Editing a nanobody against a protein-tyrosine-phosphatase

The starting design is a nanobody that rests its three CDR loops and part of its framework against a protein-tyrosine-phosphatase from Pseudomonadota. Every structure and binding effect here is computed, not measured.

The target: MTKVLFVCMGNICRSPMAEGMFRKAIQDAGLDRDVETDSAGTHAYHIGSAPDPRARQAARQRGADISGLRGRKVADDDFERFDYILVMDGDNYNRLIQRAPAHHHGKIRRLLSFSRKYPNLDVVDPYYGGTQGFEENLDMIEDAVQGLIREITGDTQVKMRSGS

The starting nanobody: QVQLQESGGGLVQAGGSLRLSCAASGRNFDDYDMAWFRQTPGKEREFVAAIKPGSGSTLYADSVKGRLTISRGNAKNTVSLQMNVLKPDDTAVYYCAARVFLRGYDKMYWGQGTQVTVSS

Backbone model:
């Protein structure tokens, strides 16, 4: 069981969209029994809240229903439980590095490090960019999610014992 | 409640510079995203720049990258917009804004605006 956590600041815009898009992609790839996905925020502002309506609409138009997700803050045991802790931007990264035990720092990576089209970029806070900001973020997220699936399945194939 | 007061607008020739300032009142300035928007007649209000609390990380609209710089002074509860290499297309009313993080949604507080006019 591979466990993936997506993290942004408030857990109502970027990380719920990433969770939803990844869950859809995992289901489409037939991997939904092998991968657990969740999301959380670096801050407590929106604990218990549903995703932003703009995020919900944009994700739904791409076939991902995130309306049932609720915001939560990253917990200390998330660093132990998850295999991948994927942040949206540099502020998220710095915040988690300050909390995480050093031996878990390798789990904390930028989501777009898995992207072929958008390497070395951030999924920026879409609040100010209107509908286009959410759509641009989803384009980046979709590409990164496919790269993440390739890494997860590649790791499984690399670790396979003789059977060929 | 947050009250915002812009200053520094005016008339400038193309290629020139202006520095806008915004004084914020209210509690917890250190916790707000601060932003600048602009609006020309007949168009919707357009995002220009934002600066996060704490880290000071910045975000810019593509049309202004490299020419405009947002900064904040938490000790004085101010945010500034340094505007260089101004173009006639930069002519607008510029609004200071504060994004306050509330349970379940974010709320924007707005200043009254300051006019920037760039002559060709």
């Amino acid at each position: 069981m591979t466990k993936v956590l997506f993290v942004c600041m408030g857990n109502i815009c970027r990380s719920p969209m990433a969770e939803g898009m990844f869950r859809k992609a995992i289901q489409d790839a037939g991997l939904d029994r092998d991968v657990e996905t969740d999301s959380a925020g670096t801050h407590a502002y929106h604990i218990g809240s549903a995703p932003d309506p703009r995020a919900r609409q944009a994700a739904r138009q791409r076939g991902a229903d995130i309306s049932g997700l609720r915001g939560r803050k990253v917990a200390d045991d998330d660093f132990e439980r998850f295999d991948y802790i994927l942040v949206m931007d540099g502020d998220n990264y710095n915040r988690l590095i300050q909390r995480a035990p050093a031996h878990h720092h390798g789990k904390i990576r930028r989501l777009l490090s898995f992207s072929r089209k958008y390497p070395n970029l951030d999924v920026v806070d879409p609040y100010y960019g209107g509908t286009q900001g959410f759509e641009e973020n989803l384009d980046m997220i979709e590409d990164a999610v496919q790269g993440l699936i390739r890494e997860i399945t590649g790791d499984t194939q690399v670790k396979m014992r003789s059977g060929s | 409640q947050v009250q915002l007061q812009e200053s520094g607008g005016g008339l400038v020739q193309a290629g020139g510079s202006l520095r806008l300032s915004c004084a914020a009142s209210g509690r917890n300035f250190d916790d707000y995203d601060m932003a600048w928007f602009r609006q020309t007649p007949g168009k919707e209000r357009e995002f220009v720049a934002a600066i996060k609390p704490g880290s000071g990380s910045t975000l810019y609209a593509d049309s202004v990258k490299g020419r405009l710089t947002i900064s904040r002074g938490n000790a004085k509860n101010t945010v500034s917009l340094q505007m260089n290499v101004l173009k006639p297309d930069d002519t607008a009313v510029y609004y200071c804004a504060a994004r306050v993080f509330l349970r379940g949604y974010d709320k924007m507080y707005w200043g009254q605006g300051t006019q920037v006019t760039v002559s060709s």

Numbering runs sequentially along each chain, not by an antibody scheme. Binder A35, F37, F47 and A50 surround target Y128. CDR2 hydrogen-bonds to target D91, binder K52 and R99 form salt bridges with target D125, and CDR3 lies across target M9, Y45, H46, S49 and Y127. All edits are to the binder, and each variant is built on and compared with the current lead, the best design so far.

What does M108L do to a CDR3 methionine that lies against target Y127 and Y128? The variant is a better predicted binder and becomes the current lead. Leucine keeps only the Y127 contact; perhaps its less flexible side chain costs less to hold in place.

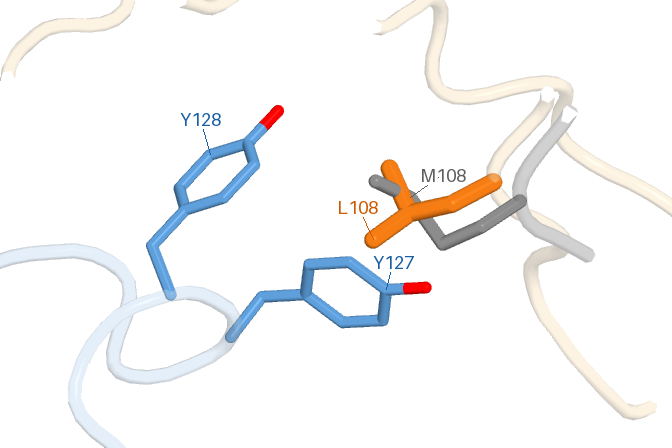
M108L beside target Y127 and Y128, with the old side chain gray, the new one orange and target residues blue. Each close-up shows one of several predicted models, with close polar atoms joined by dashes; the text follows the consensus of the predictions, so the two can differ.

What about F101Y, which adds a hydroxyl to the CDR3 ring touching target M9 and Y45? The predicted effect is about neutral, and the current lead stays. Tyrosine keeps both contacts, suggesting that the shared ring does the work.

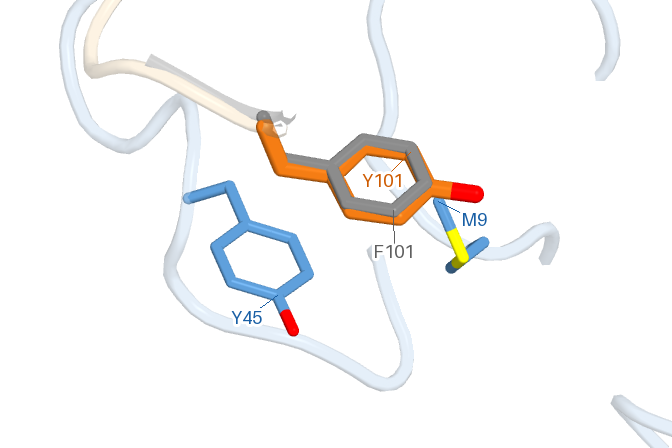
F101Y with target M9 and Y45.

In CDR1, D33 hydrogen-bonds to target Y128 but sits near the like charge of target D125. How does D33W fare? It is predicted to be very damaging, and no reliable binding pose emerges. The charge is gone, but tryptophan may be too bulky here.

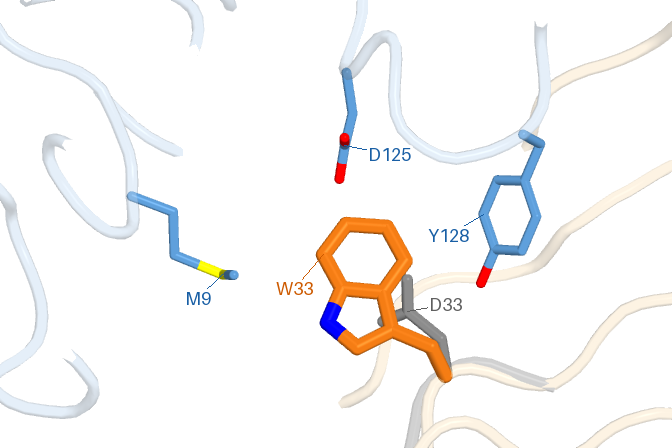
D33W laid onto the earlier design's pose, with target M9, D125 and Y128.

Binder S57, in CDR2, hydrogen-bonds to target D91, while binder L108 touches target Y127. What follows from S57I with L108D? This is a far poorer predicted binder, with no dependable placement. Losing the hydroxyl or pressing a charge against an aromatic ring could each be responsible.

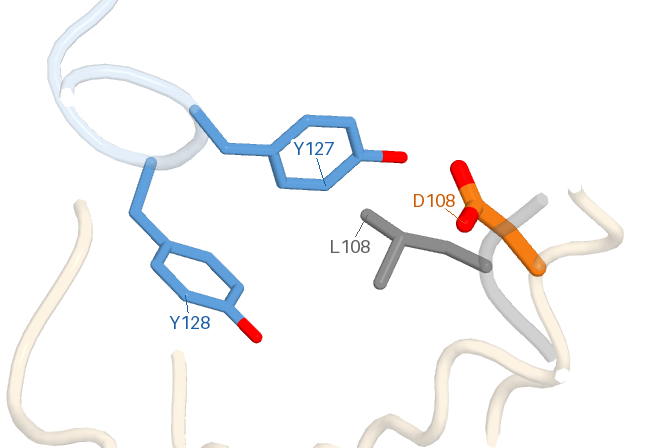
L108D laid onto the earlier design's pose, with target Y127 and Y128.

And A50D, where a CDR2 alanine sits against target Y128? The predicted effect is strongly negative, and the pose becomes uncertain. A carboxylate probably pays heavily for shedding water in this nonpolar cluster.

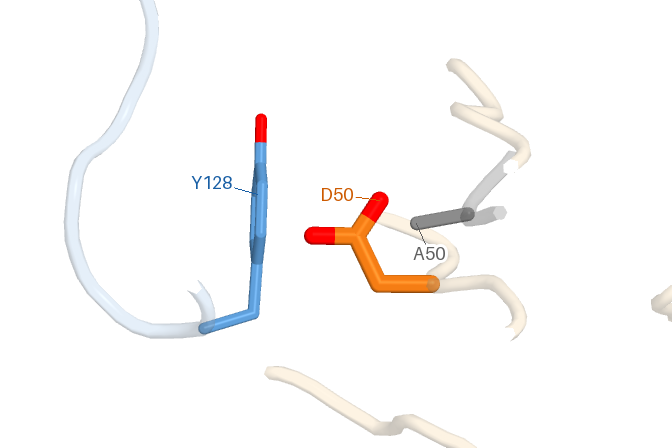
A50D beside target Y128.

What happens when D33V, S57T and F101S together alter the hydrogen-bond partners of target Y128 and D91 and the ring on target M9 and Y45? The variant is expected to be a much weaker binder and cannot be placed with confidence. Losing the ring is a plausible cause, though the three edits cannot be separated.

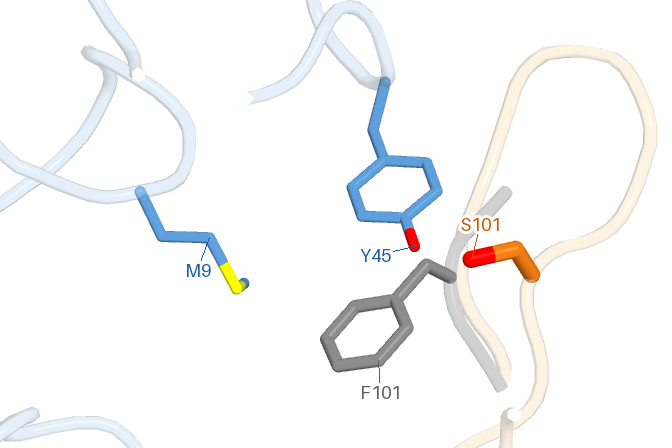
F101S laid onto the earlier design's pose, with target M9 and Y45.

How about F101L alone, exchanging that ring on target M9 and Y45 for a branched hydrocarbon? It is predicted to be severely damaging, leaving no convincing pose. Hydrophobicity alone seems insufficient; the ring's size and flat face may matter.

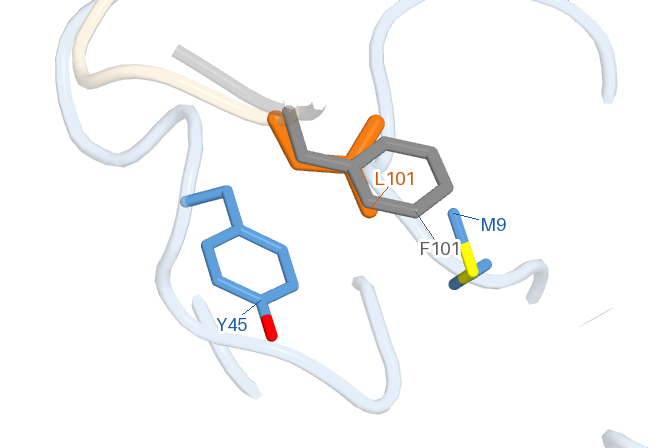
F101L with target M9 and Y45.

In CDR3, L102 makes a backbone hydrogen bond to target H46, and R103 grazes target Y45, H46 and I47. What do L102P and R103D do? They give a far poorer predicted binder whose placement is unresolved. Proline lacks an amide hydrogen and restricts the backbone, which might disrupt the H46 bond, but the charge reversal could also contribute.

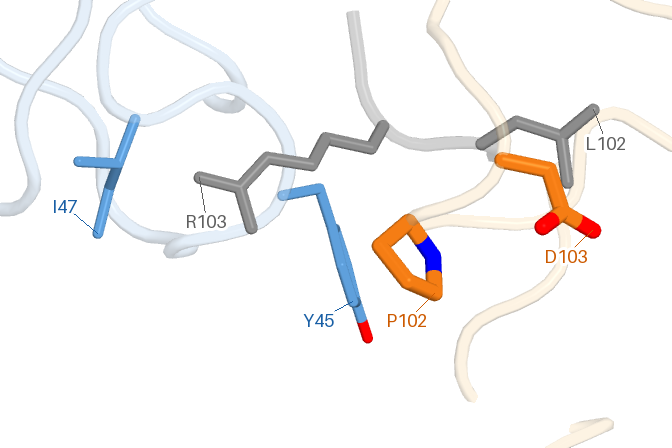
L102P and R103D with target Y45 and I47.

What comes of G54E, at a CDR2 glycine with no lasting target contact? The predicted effect is positive, and this variant becomes the current lead. Glutamate reaches R95 on a target helix, and the new salt bridge likely explains the gain.

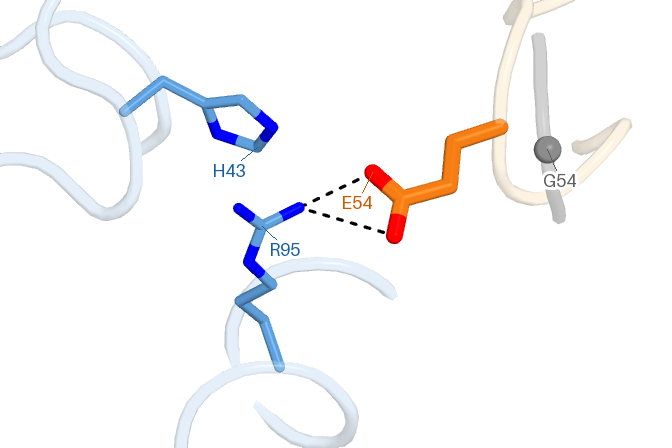
G54E with target H43 and R95.

Binder D30, in CDR1, has no regular partner on the target, while binder E54 now pairs with target R95. What about D30S with E54F? The variant is expected to be a weaker binder. Neither new residue holds a contact, so the lost salt bridge is the likelier cause.

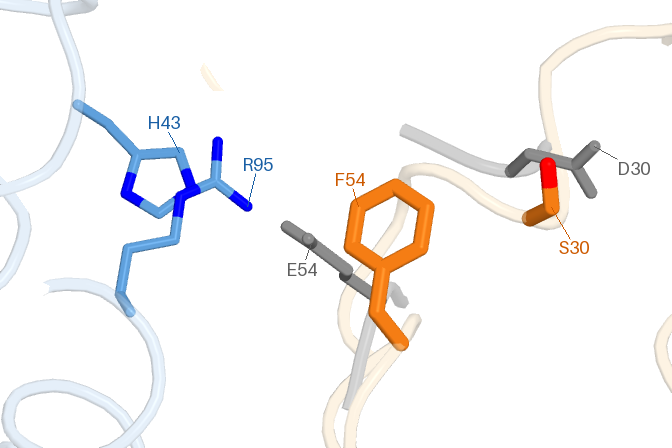
E54F and D30S, with target H43 and R95.

Back in CDR3, how do L102G and R103P fare in place of the residues that bond to target H46 and brush target Y45, H46, I47 and S49? The pair is predicted to be advantageous and joins the current lead. G102 keeps the backbone bond, and P103 just skims target Y45. Binder R99 now touches target Y128, while binder Y105 meets target I12 and hydrogen-bonds to the backbone of target A50. Together the edits may reshape the loop and seat its other residues better.

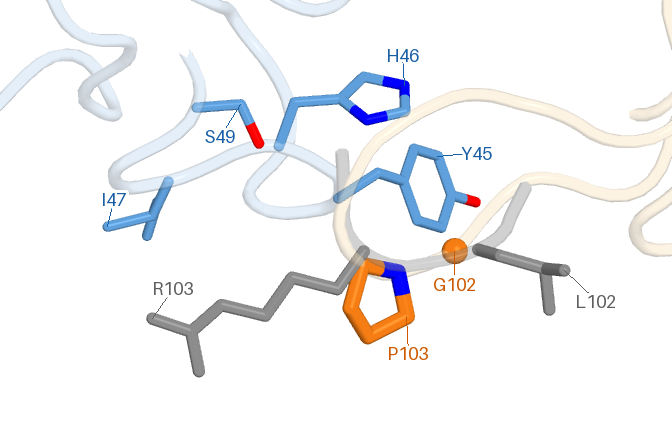
L102G and R103P with target Y45, H46, I47 and S49.

In CDR2, S55 hydrogen-bonds to target D91. What if S55T accompanies F101V, at the ring on target M9 and Y45? The predicted effect is strongly negative. T55 keeps its bond and packs against D91, but V101 loses M9. The binder's K52 bridge to target D125 and G102 bond to target H46 also go, though binder D31 and D106 gain bonds to target Y45 and Y127. Given the earlier leucine result, the missing ring is the main suspect.

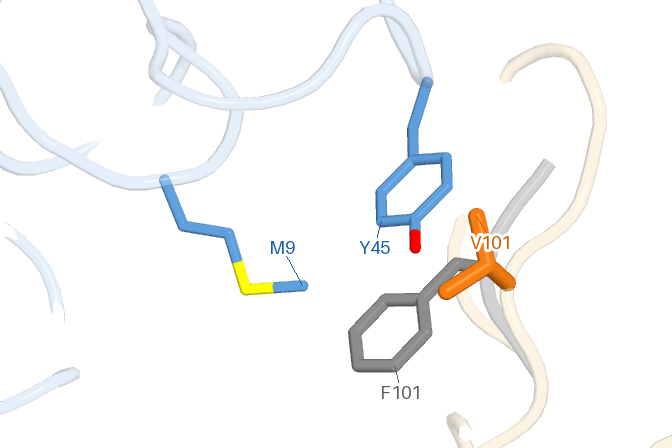
F101V with target M9 and Y45.

What does F101L do in the edited loop, where phenylalanine still touches target M9 and Y45? It is a poorer predicted binder. This time leucine reaches both residues, which suggests that touching them is worth less than covering them with a ring.

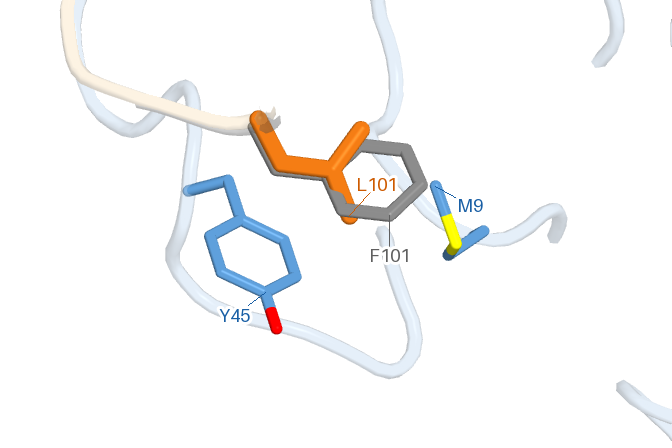
F101L beside target M9 and Y45.

In CDR2, L59 rests on target V124; in CDR3, G104 makes backbone hydrogen bonds to target H46 and S49. What results from L59V with G104E? The pair is predicted to be damaging. V59 loses its contact, and E104 only grazes target I12, H46 and S49 as binder P103 takes over the backbone bonds. The contacts recently gained by binder R99 and Y105 vanish. A shifted loop, the shorter side chain at 59, or both may be responsible.

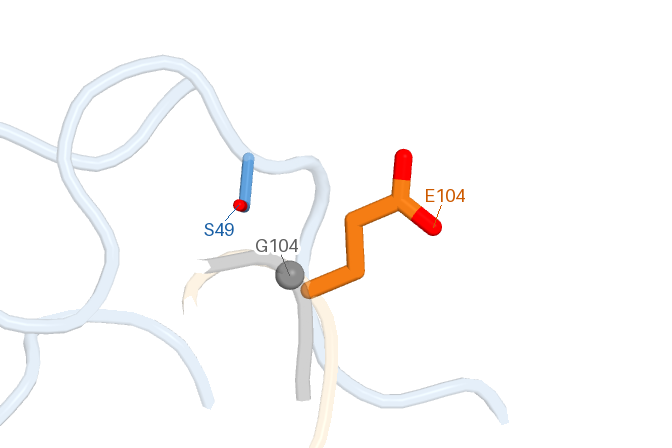
G104E beside target S49.

How does A50V fare, enlarging the binder alanine against target Y128? It is predicted to be tolerated, with no clear gain, so the current lead stays. Valine still touches Y128, while binder D33 gains packing there and binder A35 loses it. There seems to be some room, which points to charge as the trouble with aspartate.

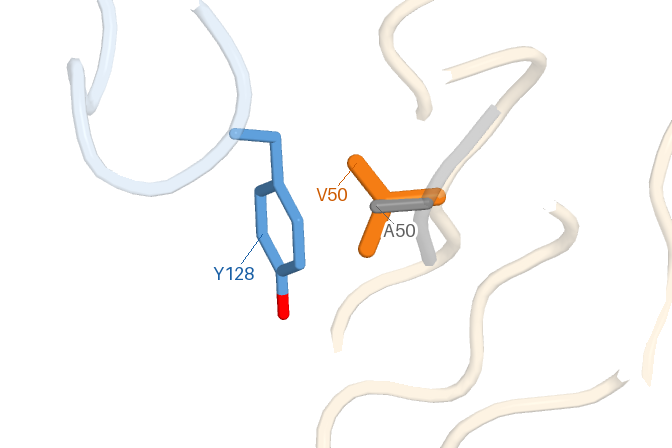
A50V beside target Y128.

Binder N28 in CDR1 and P53 in CDR2 have no stable target contacts, while binder G104 bonds to target H46 and S49. What do N28T, P53G and G104P do together? The variant is expected to be a stronger binder and becomes the current lead. T28 and G53 stay off the target, and P104 keeps both backbone bonds. Binder D33 leaves the like charge of target D125 and loses its bond to target Y128, and binder K52 loses its D125 bridge. Proline may steady CDR3, or glycine may let CDR2 settle, but no single edit can be credited.

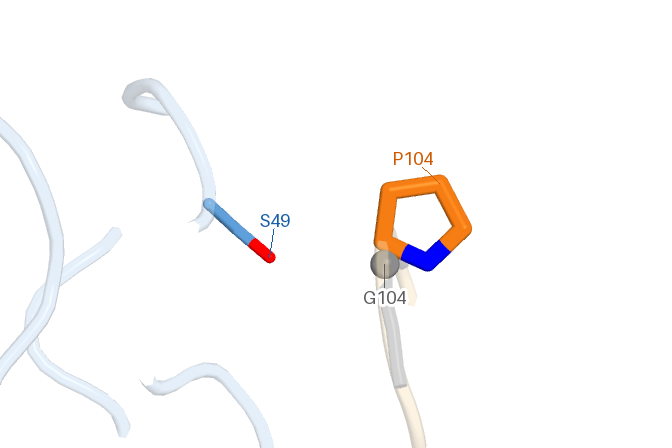
G104P beside target S49.

That variant is the best overall and a far better predicted binder than the start. It carries N28T, P53G, G54E, L102G, R103P, G104P and M108L, and its interface is modelled with confidence.

The final sequence: QVQLQESGGGLVQAGGSLRLSCAASGRTFDDYDMAWFRQTPGKEREFVAAIKGESGSTLYADSVKGRLTISRGNAKNTVSLQMNVLKPDDTAVYYCAARVFGPPYDKLYWGQGTQVTVSS

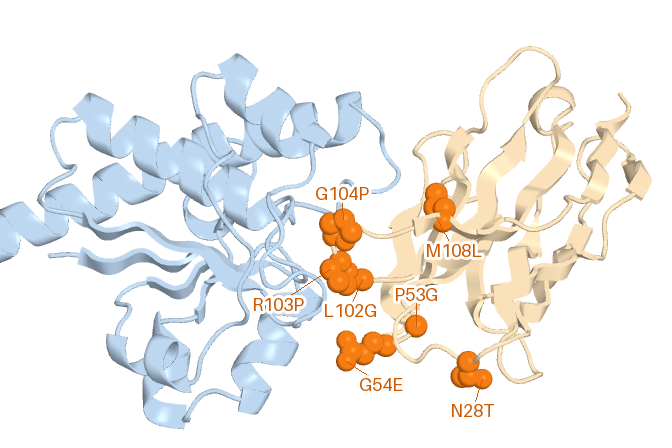
The final complex, with the target pale blue, the binder pale orange and side chains that differ from the start as orange spheres.

What, then, does this target want? The predictions favor an aromatic ring at binder position 101 against target M9 and Y45, leucine at 108 against target Y127, and a small nonpolar residue at 50, joining binder F37 and F47 around target Y128. They favor a polar CDR2, with E54 pairing with target R95 and K52, S55 and S57 engaging target D91, while in CDR3 R99 bridges to target D125. They also favor glycine, proline and proline at binder positions 102 to 104, where the backbone bonds to target H46 and S49 and neighboring Y105 lies on target I12 and P51 to P53. They disfavor nonaromatic residues at binder position 101, tryptophan at 33 and aspartate at 50, and, less certainly because other edits came along, acidic residues at 103, 104 or 108 and proline at 102.